# A nanobody against a bacterial phage associated protein

The nanobody covers a largely helical surface of its target, a phage associated protein from bacteria, where exposed hydrophobic side chains lie beside acidic ones. Every structure and outcome described here is computed, and none comes from measurement.

Target sequence: MWKIIKEDSDDLGFAIKCLFSQSIDLNEFKLWIEQVIRDMPIEDIPFYIFDLADFNGGIGDIDNIVGFVSSYSLSKSKKNALTGIAFLRGIDVYDPPISKEKALKALKKHPEIYHKFKRFFPFVELPLL

Starting nanobody: DVQLVESGGGLVQPGGSLRLSCAASGFTSSTIFLGWFRQAPGKEREFIGAINYSTGSTFYAVSEKGRFTISRDNSKNTLYLQMNSLRPEDTAVYYCAAITRRRDDDGPDFYWGQGTLVTVSS

Predicted structure:
């Protein structure tokens, strides 16, 4: 169900990009990890998922825990849409790559990013777009 | 080898509480996770939660938040599952497991107890 293995890791890649774009924080990322554990057959869960569920360090260490880097990529416009989600949530975004106005405009151009975010993080209150 | 023996299962009324115990033997001081699982009739085994035995930190996968609490007693090598506000849907065989890193791939190795039956019935 969730794509979280080295050879097929697009869902992990999206969740990590949300974390690094500040659209979610580490605690919310870990709630997604708990959701992954709930949703998948236990024999299909890579051990690094349990390490992430227990993790309390800096987000820069996540790739070391995972043991690989996802090949998942987003266009610049879709990355801007993730920053738009952070602004929509009222996050005081640290060192934002673009203005709030441009980020929200990018988000409106990419409703698929808004809906994917809601599907991944149903436990997050996300204002209507 | 780690051996795990669950106890404390039984019949309980809806709204009741039950505390399950898991006695461990052969347990090492290495970093491992000890977890609780359950399997209802006709359903797949479901992860409830786990504890890092060395640090005592816990995490949960069960959506029934606030009803189940995992704890340990290091002096007795015992893992506990406190279950409150029980409902008929909680009827299952409950398993304790040790979750370790499999040497030959990224998947976990599990060492299972034999399980203890919990029946929630009016």
């Amino acid at each position: 169900m969730w794509k979280i293995i080295k050879e097929d890791s697009d869902d992990l890649g999206f969740a990590i990009k949300c974390l690094f774009s500040q659209s979610i924080d580490l605690n919310e990322f870990k709630l997604w990890i708990e959701q992954v554990i709930r949703d998948m057959p236990i024999e299909d869960i890579p051990f690094y998922i349990f390490d992430l569920a227990d993790f309390n360090g800096g987000i820069g260490d996540i790739d070391n825990i995972v043991g690989f880097v996802s090949s998942y990529s987003l266009s610049k416009s879709k990355k801007n849409a993730l920053t738009g989600i952070a602004f929509l949530r009222g996050i005081d975004v640290y060192d934002p790559p673009i203005s709030k106005e441009k980020a929200l405009k990018a988000l409106k151009k990419h409703p698929e990013i808004y809906h994917k975010f809601k599907r991944f993080f149903p436990f997050v209150e996300l204002p209507l777009l | 080898d780690v051996q795990l023996v669950e106890s404390g299962g039984g019949l309980v009324q809806p709204g009741g509480s039950l505390r399950l115990s898991c006695a461990a033997s052969g347990f090492t001081s290495s970093t491992i996770f000890l977890g609780w699982f359950r399997q209802a009739p006709g359903k797949e085994r479901e992860f409830i939660g786990a504890i890092n035995y060395s640090t005592g930190s816990t995490f949960y996968a069960v959506s029934e938040k606030g009803r189940f609490t995992i704890s340990r007693d290091n002096s007795k090598n015992t893992l506990y599952l406190q279950m409150n506000s029980l409902r008929p849907e909680d009827t299952a065989v409950y398993y304790c497991a040790a979750i370790t890193r499999r040497r030959d791939d990224d998947g976990p190795d599990f060492y299972w107890g034999q399980g203890t039956l919990v029946t929630v019935s009016s």

Numbering runs sequentially along each chain, without an antibody scheme. Target I37, I42, F47 and F50 form the hydrophobic part of the site, bordered by D51 and D54 and by a short loop at I45 and P46. All mutations are in the binder.

## Round 1: P108A

P108, in CDR3, rests against target F50. With alanine here, the design outperforms the starting nanobody in silico and becomes the running best. A108 lies against target F47 instead, and removing the proline ring may let the loop settle more comfortably.

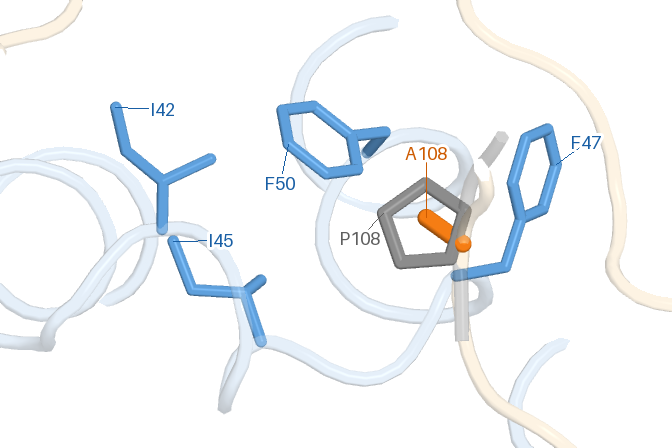
P108A, with the old side chain in gray, the new one in orange and target I42, I45, F47 and F50 in blue. In every panel, a dashed line is a polar contact in that particular model; the text follows the consensus of the predictions, so the two can differ.

## Round 2: R101W

Tryptophan replaces a CDR3 arginine that touches target F47 and forms a salt bridge with target D51. The mutation is computed to be neutral, so R101 stays.

W101 keeps the F47 contact without the salt bridge. Elsewhere, binder F33 meets target D51, and binder V62 and A108 gain backbone hydrogen bonds to target E34 and I45, respectively. These gains may offset the loss.

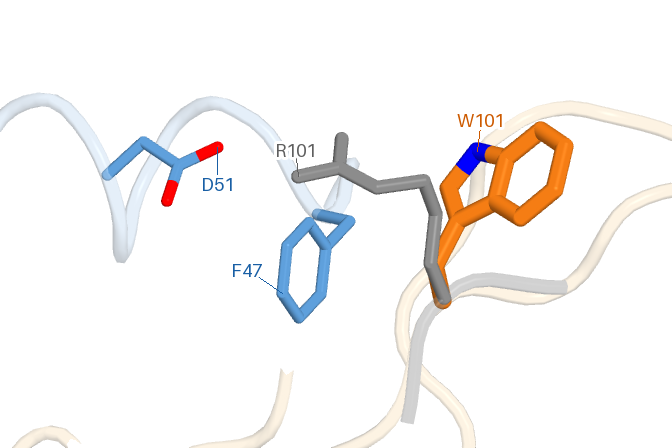
R101W beside target F47 and D51.

## Round 3: F59I

In CDR2, F59 spreads across target F50, A53 and D54. Isoleucine performs about as well in silico and is not carried forward. It reaches A53 and D54 but not F50, suggesting that this particular aromatic contact can be spared.

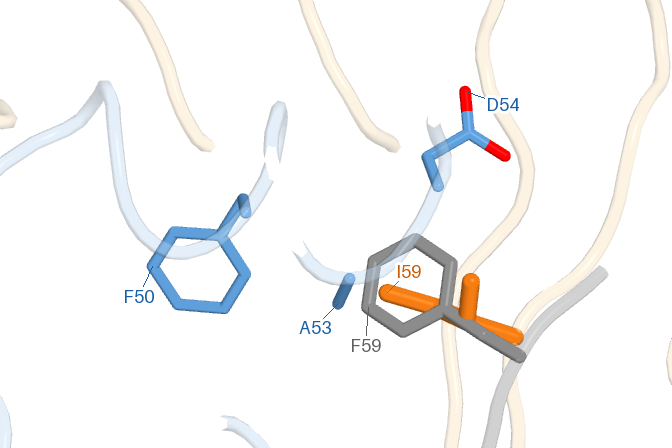
F59I with target F50, A53 and D54.

## Round 4: F59L

Leucine now replaces the same ring over target F50, A53 and D54. This mutation is computed to be strongly unfavorable, and F59 remains. Leucine touches A53 and D54 just as isoleucine does, so the contacts do not explain the gap between the two isomers.

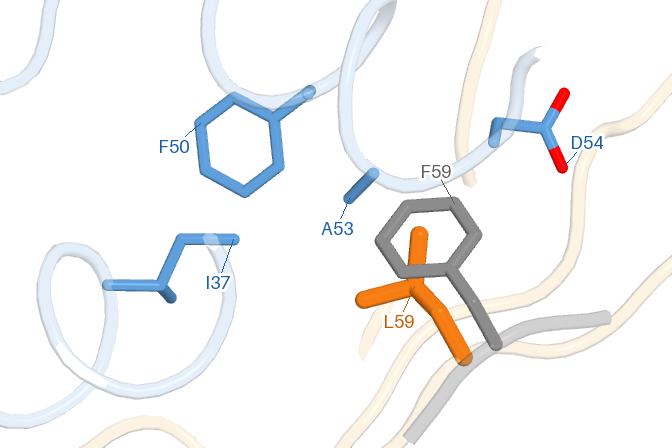
F59L near target I37, F50, A53 and D54.

## Round 5: S57R

S57 of CDR2, which hydrogen-bonds to target D54, becomes arginine. The result is roughly level with the running best in silico, and serine is retained.

R57 forms a salt bridge with D54, hydrogen-bonds to its backbone and touches target N56. The cost of ordering and desolvating a long, charged side chain may cancel these additions.

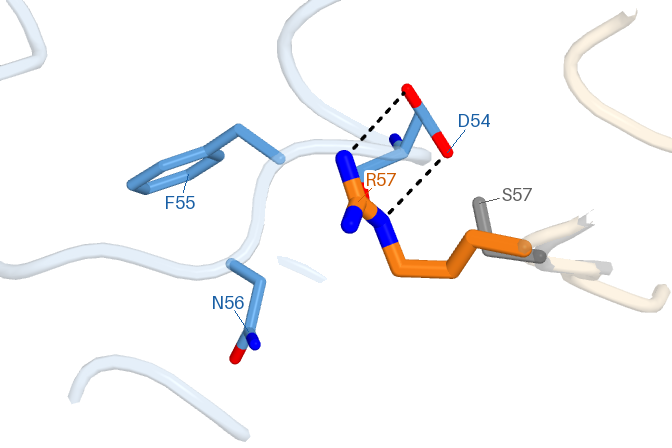
S57R alongside target D54, F55 and N56.

## Round 6: F59M

Flexible methionine takes the place of F59 against target F50, A53 and D54. The variant underperforms in silico and is set aside. M59 holds A53 and D54 and loses F50, but so does the tolerated isoleucine. Side-chain shape may matter in ways the contacts do not reveal.

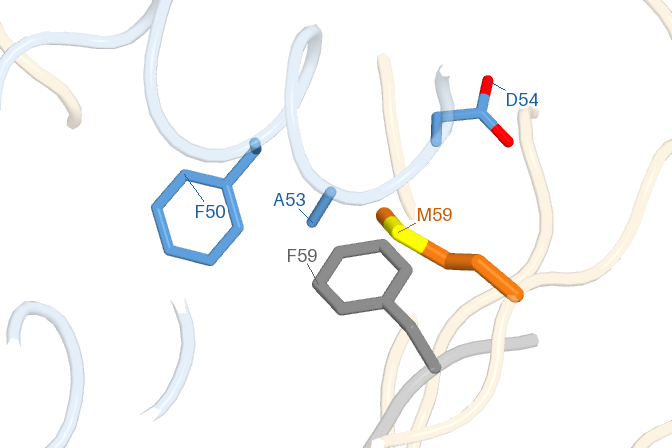
F59M facing target F50, A53 and D54.

## Round 7: N52S

N52, another CDR2 hydrogen-bond partner of target D54, is shortened to serine. The change is computed to be unfavorable, so asparagine stays. S52 only grazes D54, probably because it is too short to preserve the bond.

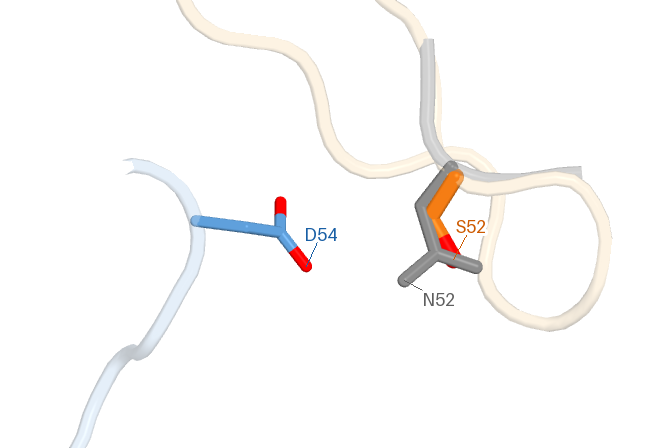
N52S next to target D54.

## Round 8: A108E

Glutamate replaces the CDR3 alanine that lies against target F47. In silico, this design underperforms the running best by a wide margin, and A108 is kept.

E108 contacts target P46 and F47 and hydrogen-bonds to the F47 backbone, while binder D106 loses its own backbone bond to that residue. A larger, charged side chain plausibly disturbs the loop's fit on this hydrophobic and acidic surface.

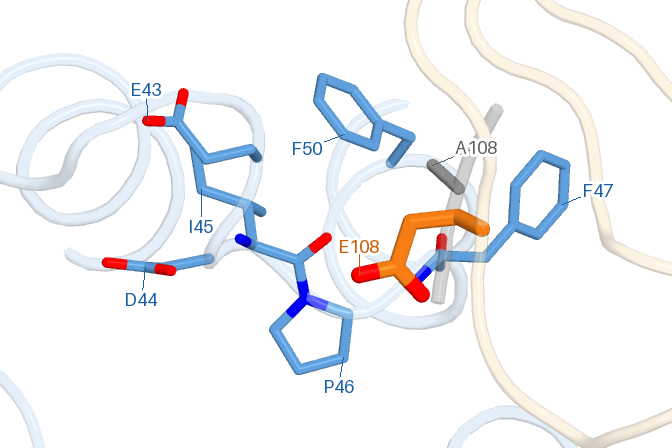
A108E among target E43, D44, I45, P46, F47 and F50.

## Round 9: F33V

F33 extends from CDR1 to target F47, F50 and D54. Valine here is computed to be unfavorable and is dropped.

V33 reaches only target F47, and neighboring binder I32 loses its contact with that ring. Binder V62 gains a backbone hydrogen bond to target E34, which apparently cannot make up for the reduced hydrophobic coverage.

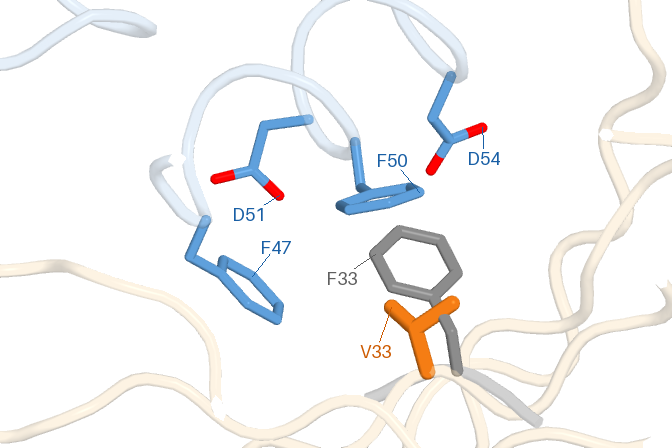
F33V with target F47, F50, D51 and D54.

## Round 10: T100G

This mutation removes the side chain of T100, a CDR3 residue that just brushes target F47. The computed effect is neutral, leaving the running best unchanged.

Glycine is equally peripheral, which may explain the tolerance. Binder E46 gains a salt bridge and binder S63 a hydrogen bond, both with target R38, without a net predicted benefit.

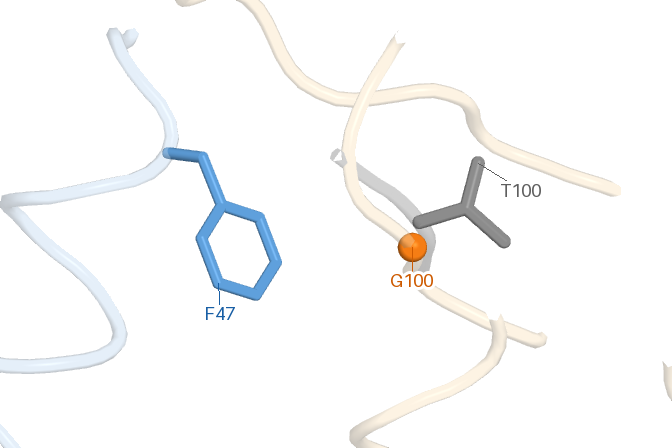
T100G near target F47.

## Round 11: F110H

In the running best, F110 of CDR3 nestles against target I42 and F50. Histidine underperforms it severely in silico and is not adopted. H110 retains I42 but loses F50, and its smaller, polar ring is probably a poor match for this greasy patch.

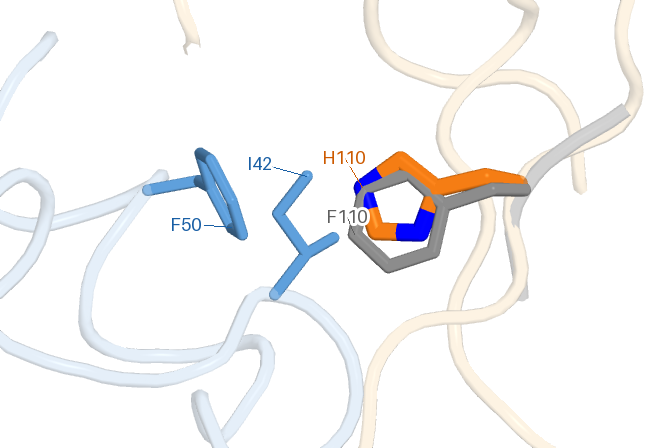
F110H beside target I42 and F50.

## Round 12: D106K

Lysine reverses the charge of D106, whose CDR3 backbone hydrogen-bonds to the backbone of target F47. The reversal is computed to be unfavorable, and aspartate remains. K106 finds a salt bridge with target E7 but gives up the backbone bond, a trade that may leave the loop less well seated.

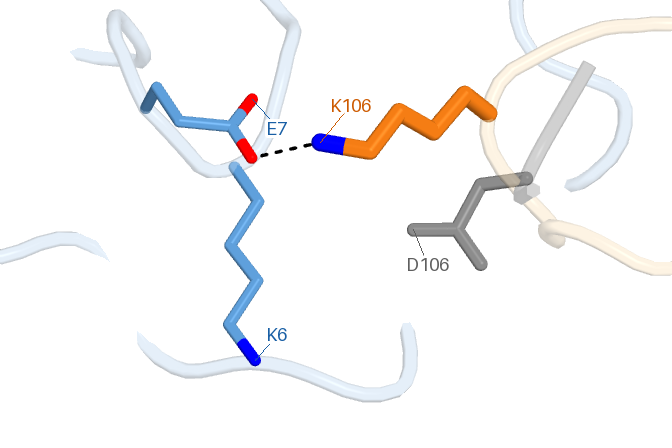
D106K with target K6 and E7.

## Round 13: G107L

G107 in CDR3 makes only glancing contact with target I45 and F47. The leucine variant outperforms the running best in silico, so G107L is carried forward with P108A.

L107 leans on target P46, while binder A108 gains a backbone-to-backbone hydrogen bond with target I45 and a contact with target F50. The added hydrophobic side chain seems to draw CDR3 against the target loop.

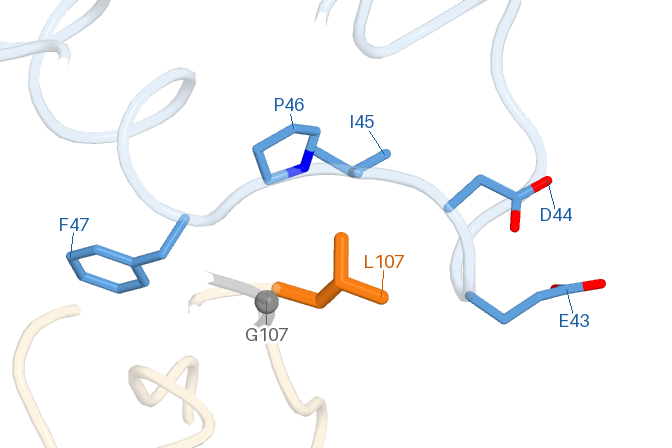
G107L along target E43, D44, I45, P46 and F47.

## Round 14: F110L

Leucine, nonpolar but not aromatic, replaces F110 against target I42 and F50. Relative to the new running best, it is computed to be unfavorable, and F110 stays. Like histidine, it keeps I42 and loses F50, suggesting that the position needs phenylalanine's reach as well as its hydrophobicity.

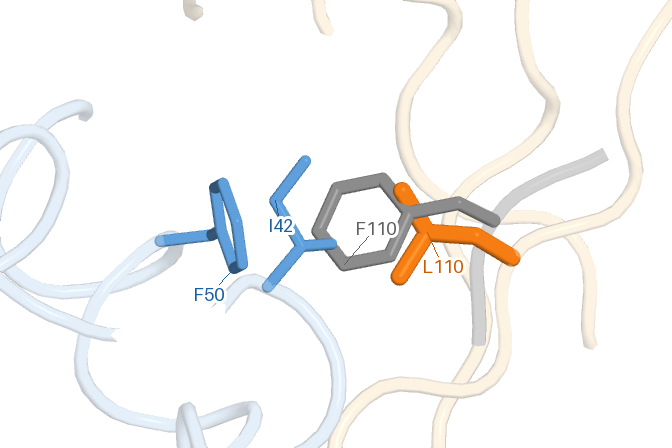
F110L next to target I42 and F50.

## Round 15: S57N

The CDR2 serine that hydrogen-bonds to target D54 becomes asparagine. In silico the two designs are about even, so S57 is retained. N57 bonds to both the side chain and the backbone of D54. As with arginine, extra polar contacts seem to add little, perhaps because they displace bonds to water.

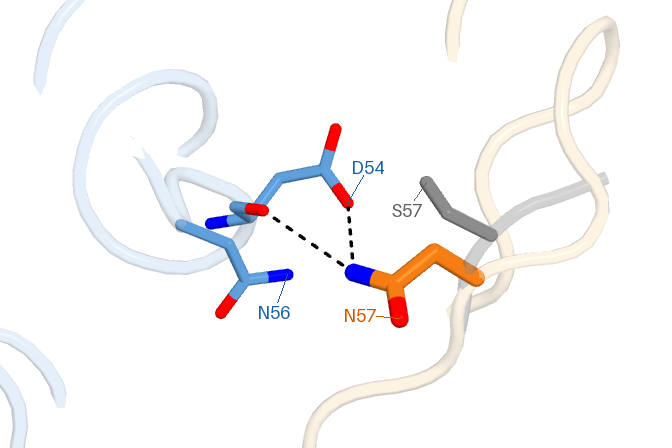
S57N near target D54 and N56.

## Round 16: D106Y

Tyrosine replaces D106, the CDR3 residue bonded backbone to backbone with target F47. The variant underperforms the running best in silico and is discarded.

Y106 preserves that bond, touches target I5 and P46, and hydrogen-bonds to the backbone of target K6, so the contacts do not account for the decline. Since lysine also fares poorly, aspartate's size or charge may help shape the loop.

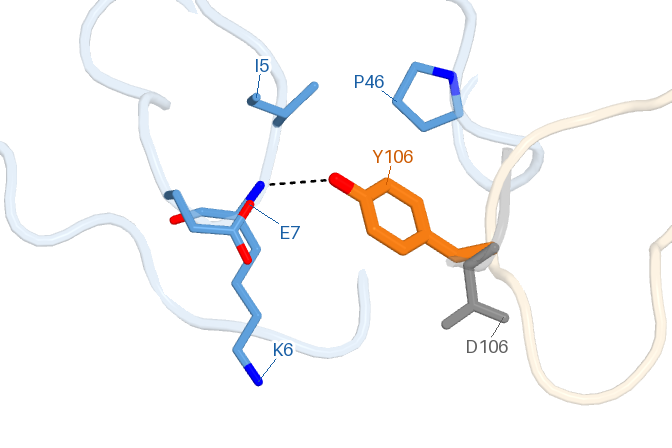
D106Y among target I5, K6, E7 and P46.

## What this target wants from a binder

The best design overall carries P108A and G107L. It outperforms the starting nanobody in silico, and its interface is predicted with confidence.

Final nanobody: DVQLVESGGGLVQPGGSLRLSCAASGFTSSTIFLGWFRQAPGKEREFIGAINYSTGSTFYAVSEKGRFTISRDNSKNTLYLQMNSLRPEDTAVYYCAAITRRRDDDLADFYWGQGTLVTVSS

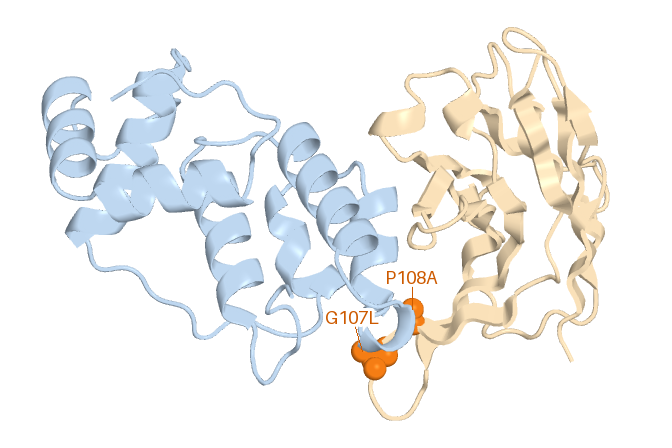
The whole final complex, with the target in pale blue, the binder in pale orange and the P108A and G107L side chains as orange spheres.

The predictions favor broad hydrophobic coverage, with phenylalanine at binder position 33 over target F47 and F50, and at 110 over target I42 and F50. Binder position 59 accepts phenylalanine or isoleucine, but disfavors methionine and especially leucine. Binder I99 and framework F37, F47 and W112 extend the modelled hydrophobic interface, though no mutation tests them.

Against the target loop, the favored CDR3 has aspartate at 106, hydrophobic leucine at 107 and small alanine at 108, with backbone hydrogen bonds to target I45 and F47. Near target D54, the predictions prefer asparagine to serine at binder position 52, while binder positions 57, 100 and 101 tolerate the replacements tried.

They argue against shrinking binder F33 or F110, and most strongly against histidine at 110, glutamate at 108 and leucine at 59. Although the target is acidic, adding a salt bridge to it does not by itself improve predicted binding.